# Recognition of a Pseudomonas DUF2513 protein by an antibody Fv

The target was a DUF2513 domain-containing protein from Pseudomonas.

Target sequence: MYRDKAIAKQILLWMEANTPAFGSQEIVIREGALGANADLPVFSYHMEILVSGGYLTKVKSEVSGFYQLTWKGHDLIPTL

Starting Fv, numbered sequentially along each chain: VH: EVQLVESGGGLVQPGGSLRLSCAASEFTFSSYIMSWVRQAPGKGLEWVSVIYIYGIIDYADSVKGRFTISRDSSKNTLYLQMNSLRAEDTAVYYCARSYGSNYFDYWGQGTLVTVSS VL: DIQMTQPPSPLFASVGDRVTITCRASQSIYNFLAWYQQKPGKAPKLLIYKASNLQSGVPSRFSGSGSETEFTLTISSLQPDDFATYYCQQDLFAPYTFGQGTKVEIK

A model of the two together, with the target as the first chain:
Amino acid sequence: MYRDKAIAKQILLWMEANTPAFGSQEIVIREGALGANADLPVFSYHMEILVSGGYLTKVKSEVSGFYQLTWKGHDLIPTL
Amino acid sequence: EVQLVESGGGLVQPGGSLRLSCAASEFTFSSYIMSWVRQAPGKGLEWVSVIYIYGIIDYADSVKGRFTISRDSSKNTLYLQMNSLRAEDTAVYYCARSYGSNYFDYWGQGTLVTVSS
Amino acid sequence: DIQMTQPPSPLFASVGDRVTITCRASQSIYNFLAWYQQKPGKAPKLLIYKASNLQSGVPSRFSGSGSETEFTLTISSLQPDDFATYYCQQDLFAPYTFGQGTKVEIK
């Protein structure tokens, strides 16, 4: 599965514009950034590599599936 | 200044087809979500279709299967192919731009489509 | 689909009035709510995004508030240029639905 910079950029742009301090839930990110018709495996792959790369972080909480944009994530947007 | 200019509207009979164009200037599509929004005469606004920056597309149920959104980045132009037109498709059609979110920060002035026998 | 409801039009007001327009969502949309102004024969113009943020170039007499399911657009002192139709729109999930509009007319 190939890394698609346009998908990564859209996720990061959406998160920069919309994510509150407590993070955004994965389904809200997927449908808000990529739409309801996005391929779920493709979305999940990009979330995983954005997290492992340090551009997103999983928010520690009682409810799983929340993510937040990191400082590095903000800095990546203009390069894409 | 950002400009969006729609064209291709006109009078068409039910069952007919039209292709709308939206030419963008002062920005390129690479970082922007593009949508079509319509307004029937004397009525409110209705979202029609979206194309996201990575190419995923969605449609309102009322037009799904009949309308096709597309873009040509080399021409900086958004399109709406409208087939099997119905009287209820009569509206002013706006192209609209979004950045990062799904609200519309810039709109064109619209092009009128009239579907009538 | 998320339904957006605005009170019936028209709303009559005079120059200088404080005008309040409401919008209700059929389910929580958090703060994913935008307001637009539209004048006859013109395209809509963005006023407010994320429920309360004023778009660049929009006069400070406009403000937005609310969250979840109930939202308000306020014009603190109505000016002649403000007679128009106002739409709310949710931008959480497609279809990105609009309210039916509230027309502000001269009293």

All structures and all effects of sequence changes described here were predicted by computation, not measured.

## 1. VH Ile56Val and VH Gly100Val

This mutant ranked higher than the starting Fv and became the reference. In CDR-H2, the shorter Val56 kept contact with target Asn37 and added Ala38. In CDR-H3, Gly100 had only skimmed a target helix, whereas Val100 supplied a nonpolar side chain against Leu13. The added packing may have outweighed losses at VH Ile33, Tyr54 and Tyr99, though neither substitution was tested alone.

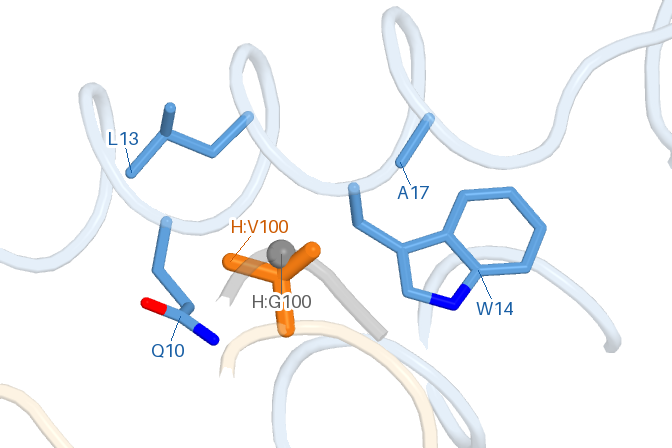
VH Gly100Val beside target Gln10, Leu13, Trp14 and Ala17, with the old side chain gray, the new one orange and target residues blue. Throughout, dashed lines are the polar contacts of just the one model drawn; the text counts only contacts that most of the models share.

## 2. VH Asp58Asn and VL Ala94Glu

These substitutions were predicted to strengthen binding, and both were carried forward. VH Asp58 had been only loosely associated with target Ala36 and Asn37; the neutral amide of Asn58 hydrogen-bonded to Asn37. In CDR-L3, Ala94 had made no stable contact, but the longer Glu94 lay against target Ala36 and hydrogen-bonded to its backbone. Both chains thus engaged the same loop, whose polar groups plausibly favored such partners.

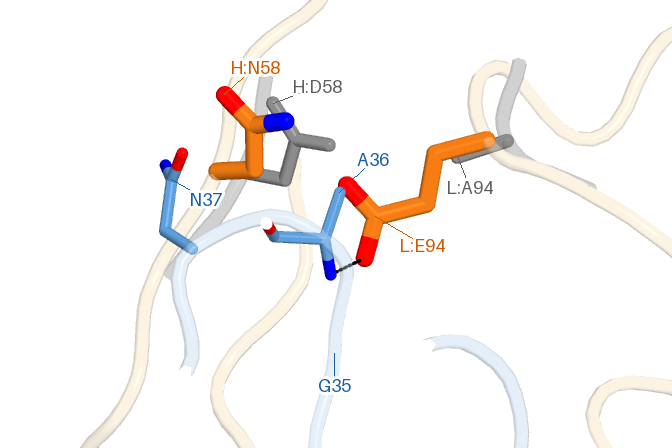
VH Asp58Asn and VL Ala94Glu with target Gly35, Ala36 and Asn37.

## 3. VH Tyr52Phe and VH Tyr54Leu

The mutant came out far ahead in the prediction and became the reference. Phe52 retained the tyrosine's contacts with target Leu34 and Gly35 and added Ala33. Tyr54 had rested on target Leu34, while Leu54 settled against Ala6, Ile7 and Gln10 of the neighboring helix. Each substitution removed a hydroxyl beside a largely nonpolar surface, which may have lowered the cost of excluding water.

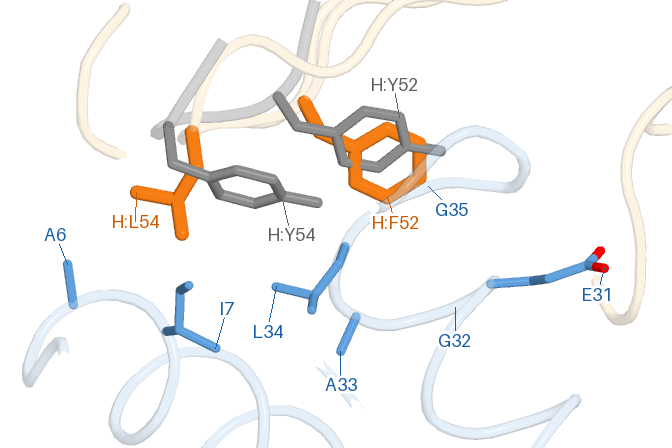
VH Tyr52Phe and Tyr54Leu with target Ala6, Ile7 and Glu31 through Gly35.

## 4. VL Leu92Pro and VL Glu94Val

This pair ranked lower than the reference and was not kept. Leu92 had packed against target Val28, which proline scarcely reached. Val94 still touched target Ala36 but lacked the carboxylate that had bonded to its backbone. VH Asn58 switched from target Asn37 to that backbone, and other hydrogen bonds came and went, apparently without making up for the losses.

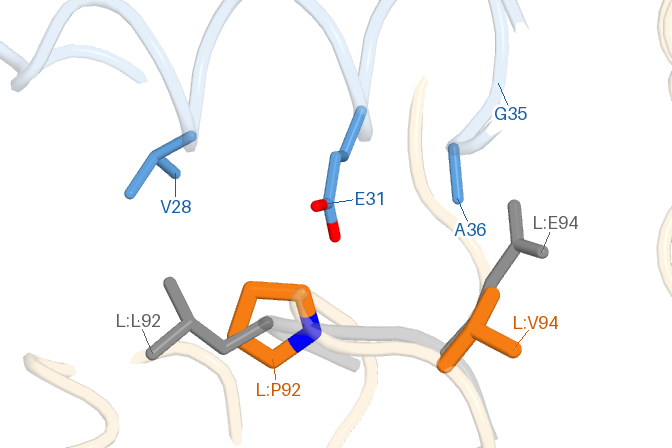
VL Leu92Pro and Glu94Val with target Val28, Glu31, Gly35 and Ala36.

## 5. VH Ile53His and VH Val56Leu

These substitutions were expected to reduce affinity greatly and were discarded. His53 kept the isoleucine's contact with target Gln10 and added a hydrogen bond to it. Val56, however, had nestled among target Leu34, Gly35, Asn37 and Ala38, whereas Leu56 met only Ala38, and VH Asn58 lost its bond to Asn37. The loop may have fitted compact valine better than the longer leucine.

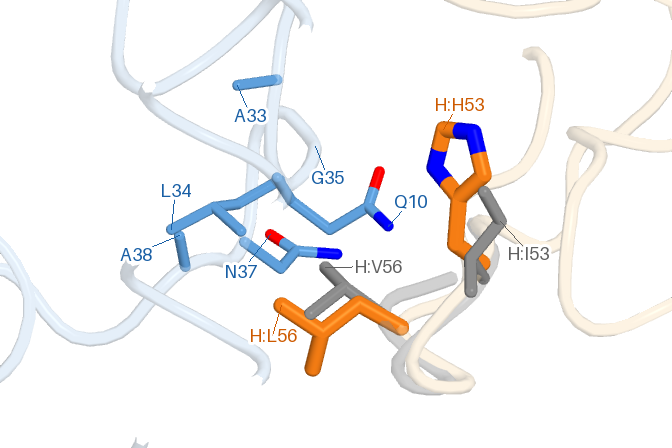
VH Ile53His and Val56Leu with target Gln10, Ala33, Leu34, Gly35, Asn37 and Ala38.

## 6. VH Phe52Leu and VH Ser101Val

The mutant fell far behind in the prediction, leaving the reference unchanged. Phe52 had covered target Ala33 through Gly35, and Ser101 had hydrogen-bonded to target Asn18. Leucine lacks the flat ring and valine the hydroxyl, so either loss could have mattered. The mutant could not be placed reliably on the target, and its contacts remained unknown.

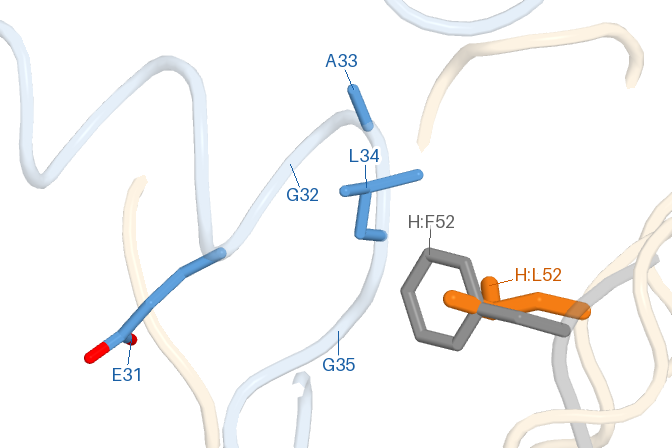
VH Phe52Leu with target Glu31 through Gly35.

## 7. VL Tyr30Pro and VL Leu92Tyr

Predicted binding was essentially unchanged, and the reference was retained. In CDR-L1, Pro30 lay against target Phe22 as tyrosine had, while Tyr92 took over leucine's contact with target Val28. Both sites seemed to accept quite different shapes when nonpolar contact was preserved.

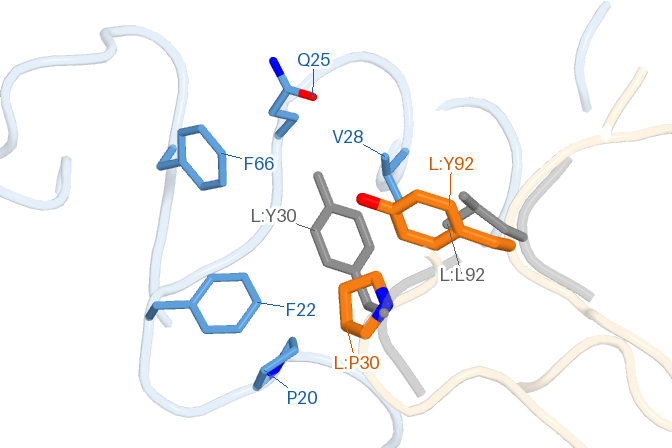
VL Tyr30Pro and Leu92Tyr with target Pro20, Phe22, Gln25, Val28 and Phe66.

## 8. VH Asn58Pro and VL Tyr30Glu

This combination was predicted to impair binding severely and was dropped. Pro58 could not reproduce asparagine's hydrogen bond to target Asn37, and the adjacent VH Ile57 lost its backbone bond to the same residue, perhaps because proline constrained the chain. VL Glu30, a charged replacement for an aromatic ring, left target Phe22 and only brushed Val28. Either disruption could have accounted for the decline.

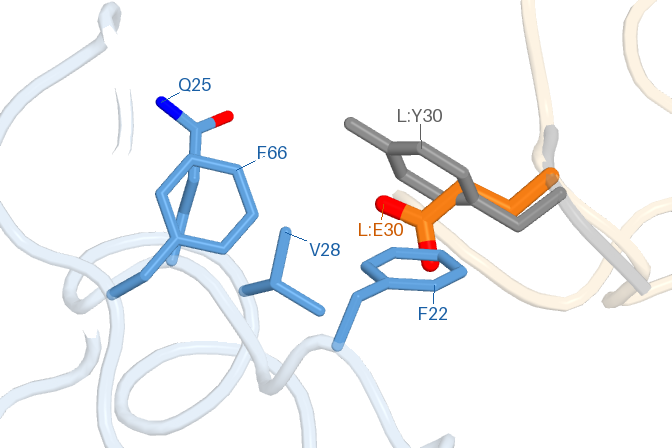
VL Tyr30Glu with target Phe22, Gln25, Val28 and Phe66.

## 9. VH Ile53Ser and VL Phe32Arg

The mutant ranked about level with the reference and was not adopted. VH Ser53 exchanged packing against target Gln10 for a hydrogen bond to it. VL Phe32 had lain against target Trp14 and Asn18, which Arg32 hardly contacted, and VH Asn102 lost its bond to the backbone of target Gly32. Either these contacts contributed little or the new bond offset their loss.

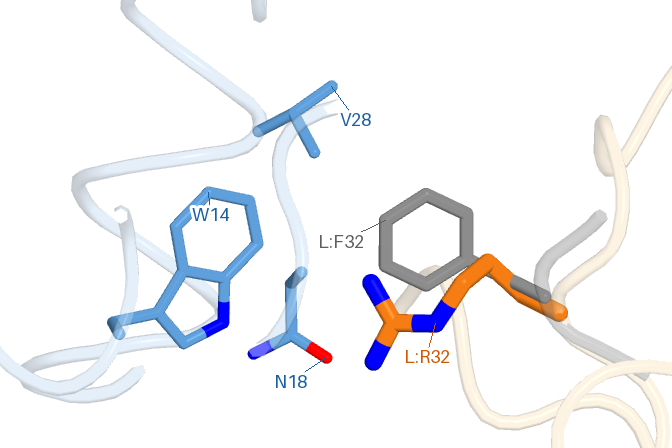
VL Phe32Arg with target Trp14, Asn18 and Val28.

## 10. VH Val100Trp and VL Glu94Met

These substitutions were predicted to weaken binding sharply, so the reference stood. VH Val100 had packed against target Ala17, its backbone bonded to Asn18, and a bulky indole may not have fitted so close to the helix. VL Met94 removed the carboxylate that had bonded to the backbone of target Ala36. No dependable binding geometry emerged to test either explanation.

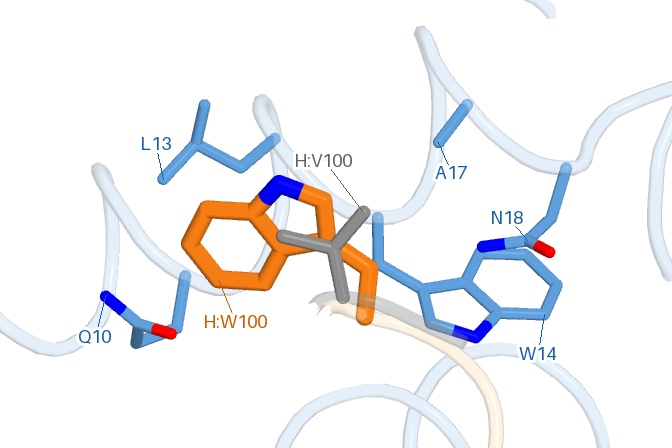
VH Val100Trp, laid onto the reference pose, with target Gln10, Leu13, Trp14, Ala17 and Asn18.

## 11. VH Phe52Tyr and VL Phe93Lys

The pair ranked far lower and was set aside. With its hydroxyl restored, VH residue 52 kept target Leu34 and Gly35 but lost Ala33. VL Phe93 had spread across target Ile27, Val28 and Glu31, whereas Lys93 merely grazed Glu31. Opposite charge appeared to be a poor replacement for aromatic packing on this helix, although the reversion at VH 52 may have shared responsibility.

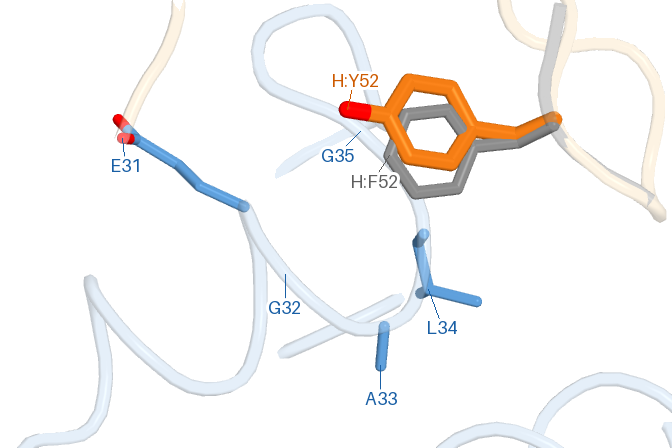
VH Phe52Tyr with target Glu31 through Gly35.

## 12. VH Phe52Met and VL Phe32Ser

This mutant was expected to reduce affinity and was not retained. Flexible VH Met52 contacted target Leu34 and Gly35 but, like tyrosine, missed Ala33. Small VL Ser32 gave up the ring's contacts with target Trp14 and Asn18, and VL Glu94 lost its bond to Ala36. Because the mutant carrying VL Arg32 had tolerated a similar loss at Trp14 and Asn18, Met52 was the likelier cause.

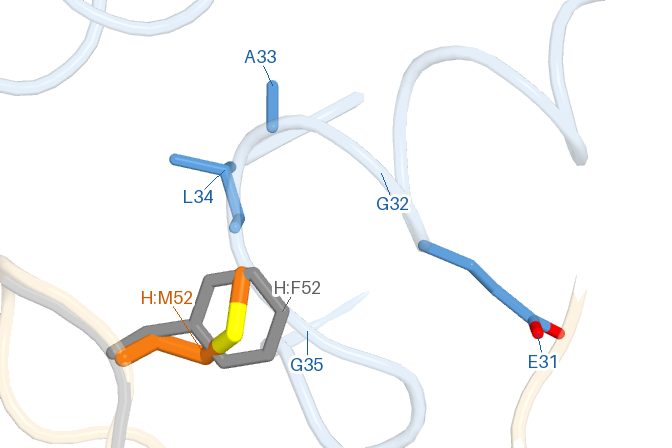
VH Phe52Met with target Glu31 through Gly35.

## 13. VH Leu54Phe and VH Ser101Arg

The prediction showed little difference, and the reference remained. Phe54 kept leucine's contacts with target Ala6, Ile7 and Gln10 and also reached Leu34. Arg101 preserved serine's hydrogen bond to target Asn18 and packed against that residue, while VL Phe32 lost touch with it. Both positions apparently had room for larger side chains, with no net benefit.

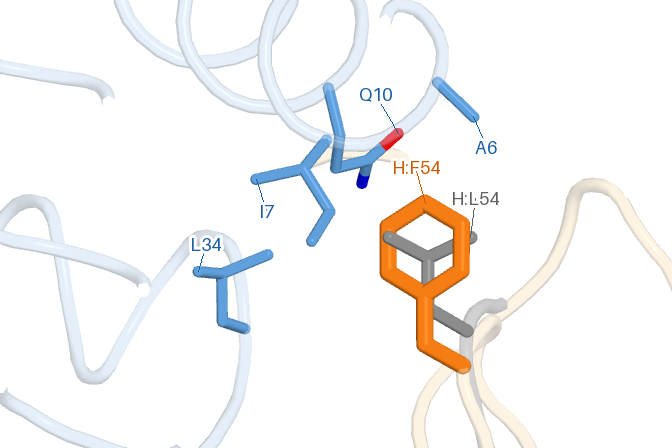
VH Leu54Phe with target Ala6, Ile7, Gln10 and Leu34.

## 14. VH Ile53Val and VH Ser101Lys

This mutant also ranked alongside the reference and did not replace it. Val53 rested on target Gln10 as isoleucine had. Lys101 traded the hydrogen bond to target Asn18 for packing against Ala17 and Asn18, while VH Val100 lost Ala17 and VH Asn102 again lost its bond to Gly32. Neither hydrogen bond seemed indispensable.

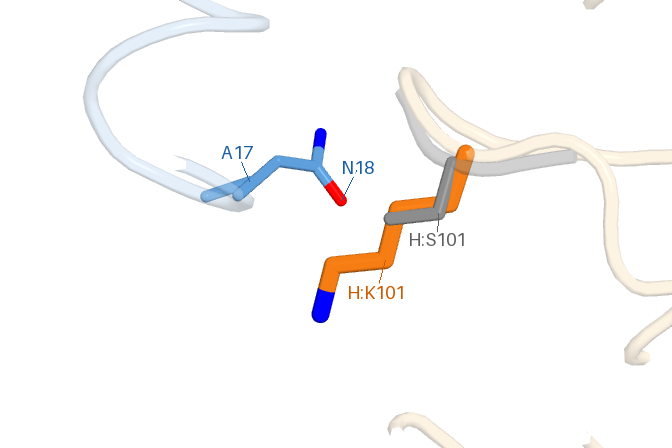
VH Ser101Lys with target Ala17 and Asn18.

## 15. VH Leu54Glu and VH Asn102Leu

The mutant came out far behind in the prediction and was discarded. The Fv adopted a different pose: Glu54 left leucine's site on target Ala6, Ile7 and Gln10 for Pro20, Phe22, Ser24 and Val28, hydrogen-bonding to Ser24 and the Gln25 backbone. Leu102 lacked asparagine's bond to target Gly32 and only grazed Ile27. Since that bond had been dispensable before, a charge at the largely nonpolar site of residue 54 was the more plausible cause.

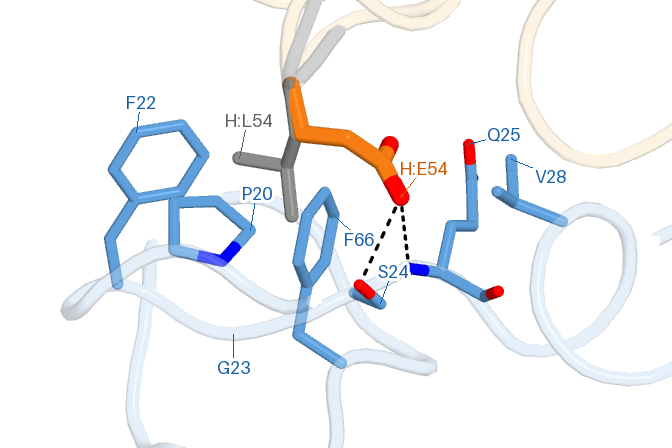
VH Leu54Glu, with the reference laid onto the new pose, beside target Pro20, Phe22 through Gln25, Val28 and Phe66.

## What the predictions favored

The best design was mutant 3, which ranked far higher than the starting Fv and had a confidently predicted interface. It carried VH Tyr52Phe, Tyr54Leu, Ile56Val, Asp58Asn and Gly100Val, together with VL Ala94Glu.

Final sequence: VH: EVQLVESGGGLVQPGGSLRLSCAASEFTFSSYIMSWVRQAPGKGLEWVSVIFILGVINYADSVKGRFTISRDSSKNTLYLQMNSLRAEDTAVYYCARSYVSNYFDYWGQGTLVTVSS VL: DIQMTQPPSPLFASVGDRVTITCRASQSIYNFLAWYQQKPGKAPKLLIYKASNLQSGVPSRFSGSGSETEFTLTISSLQPDDFATYYCQQDLFEPYTFGQGTKVEIK

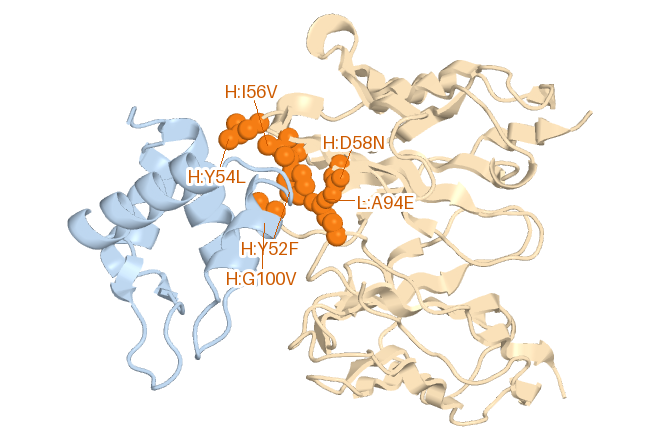
The final complex, with the target pale blue, the Fv pale orange and side chains differing from the start shown as orange spheres.

Because substitutions came in pairs, individual preferences remained inferences. The predictions favored nonpolar side chains on the target's helices: phenylalanine at VH 52 over Ala33 through Gly35, leucine or phenylalanine at VH 54 against Ala6 and Ile7, valine at VH 100 by Ala17, and phenylalanine at VL 93 across Ile27, Val28 and Glu31. At the target loop from Gly35 to Ala38, they favored compact valine at VH 56, flanked by hydrogen bonds from the VH 57 backbone and VH Asn58 to Asn37, and from VL Glu94 to Ala36.

VH 53 and 101 and VL 30, 32 and 92 tolerated some variation without gain. The changes to avoid, judging from the lower-ranked mutants, were replacement of VH Phe52, extra bulk at VH 56 or 100, proline at VH 58 or VL 92, loss of the VL 94 carboxylate, and charge at the packing positions VH 54, VL 30 and VL 93.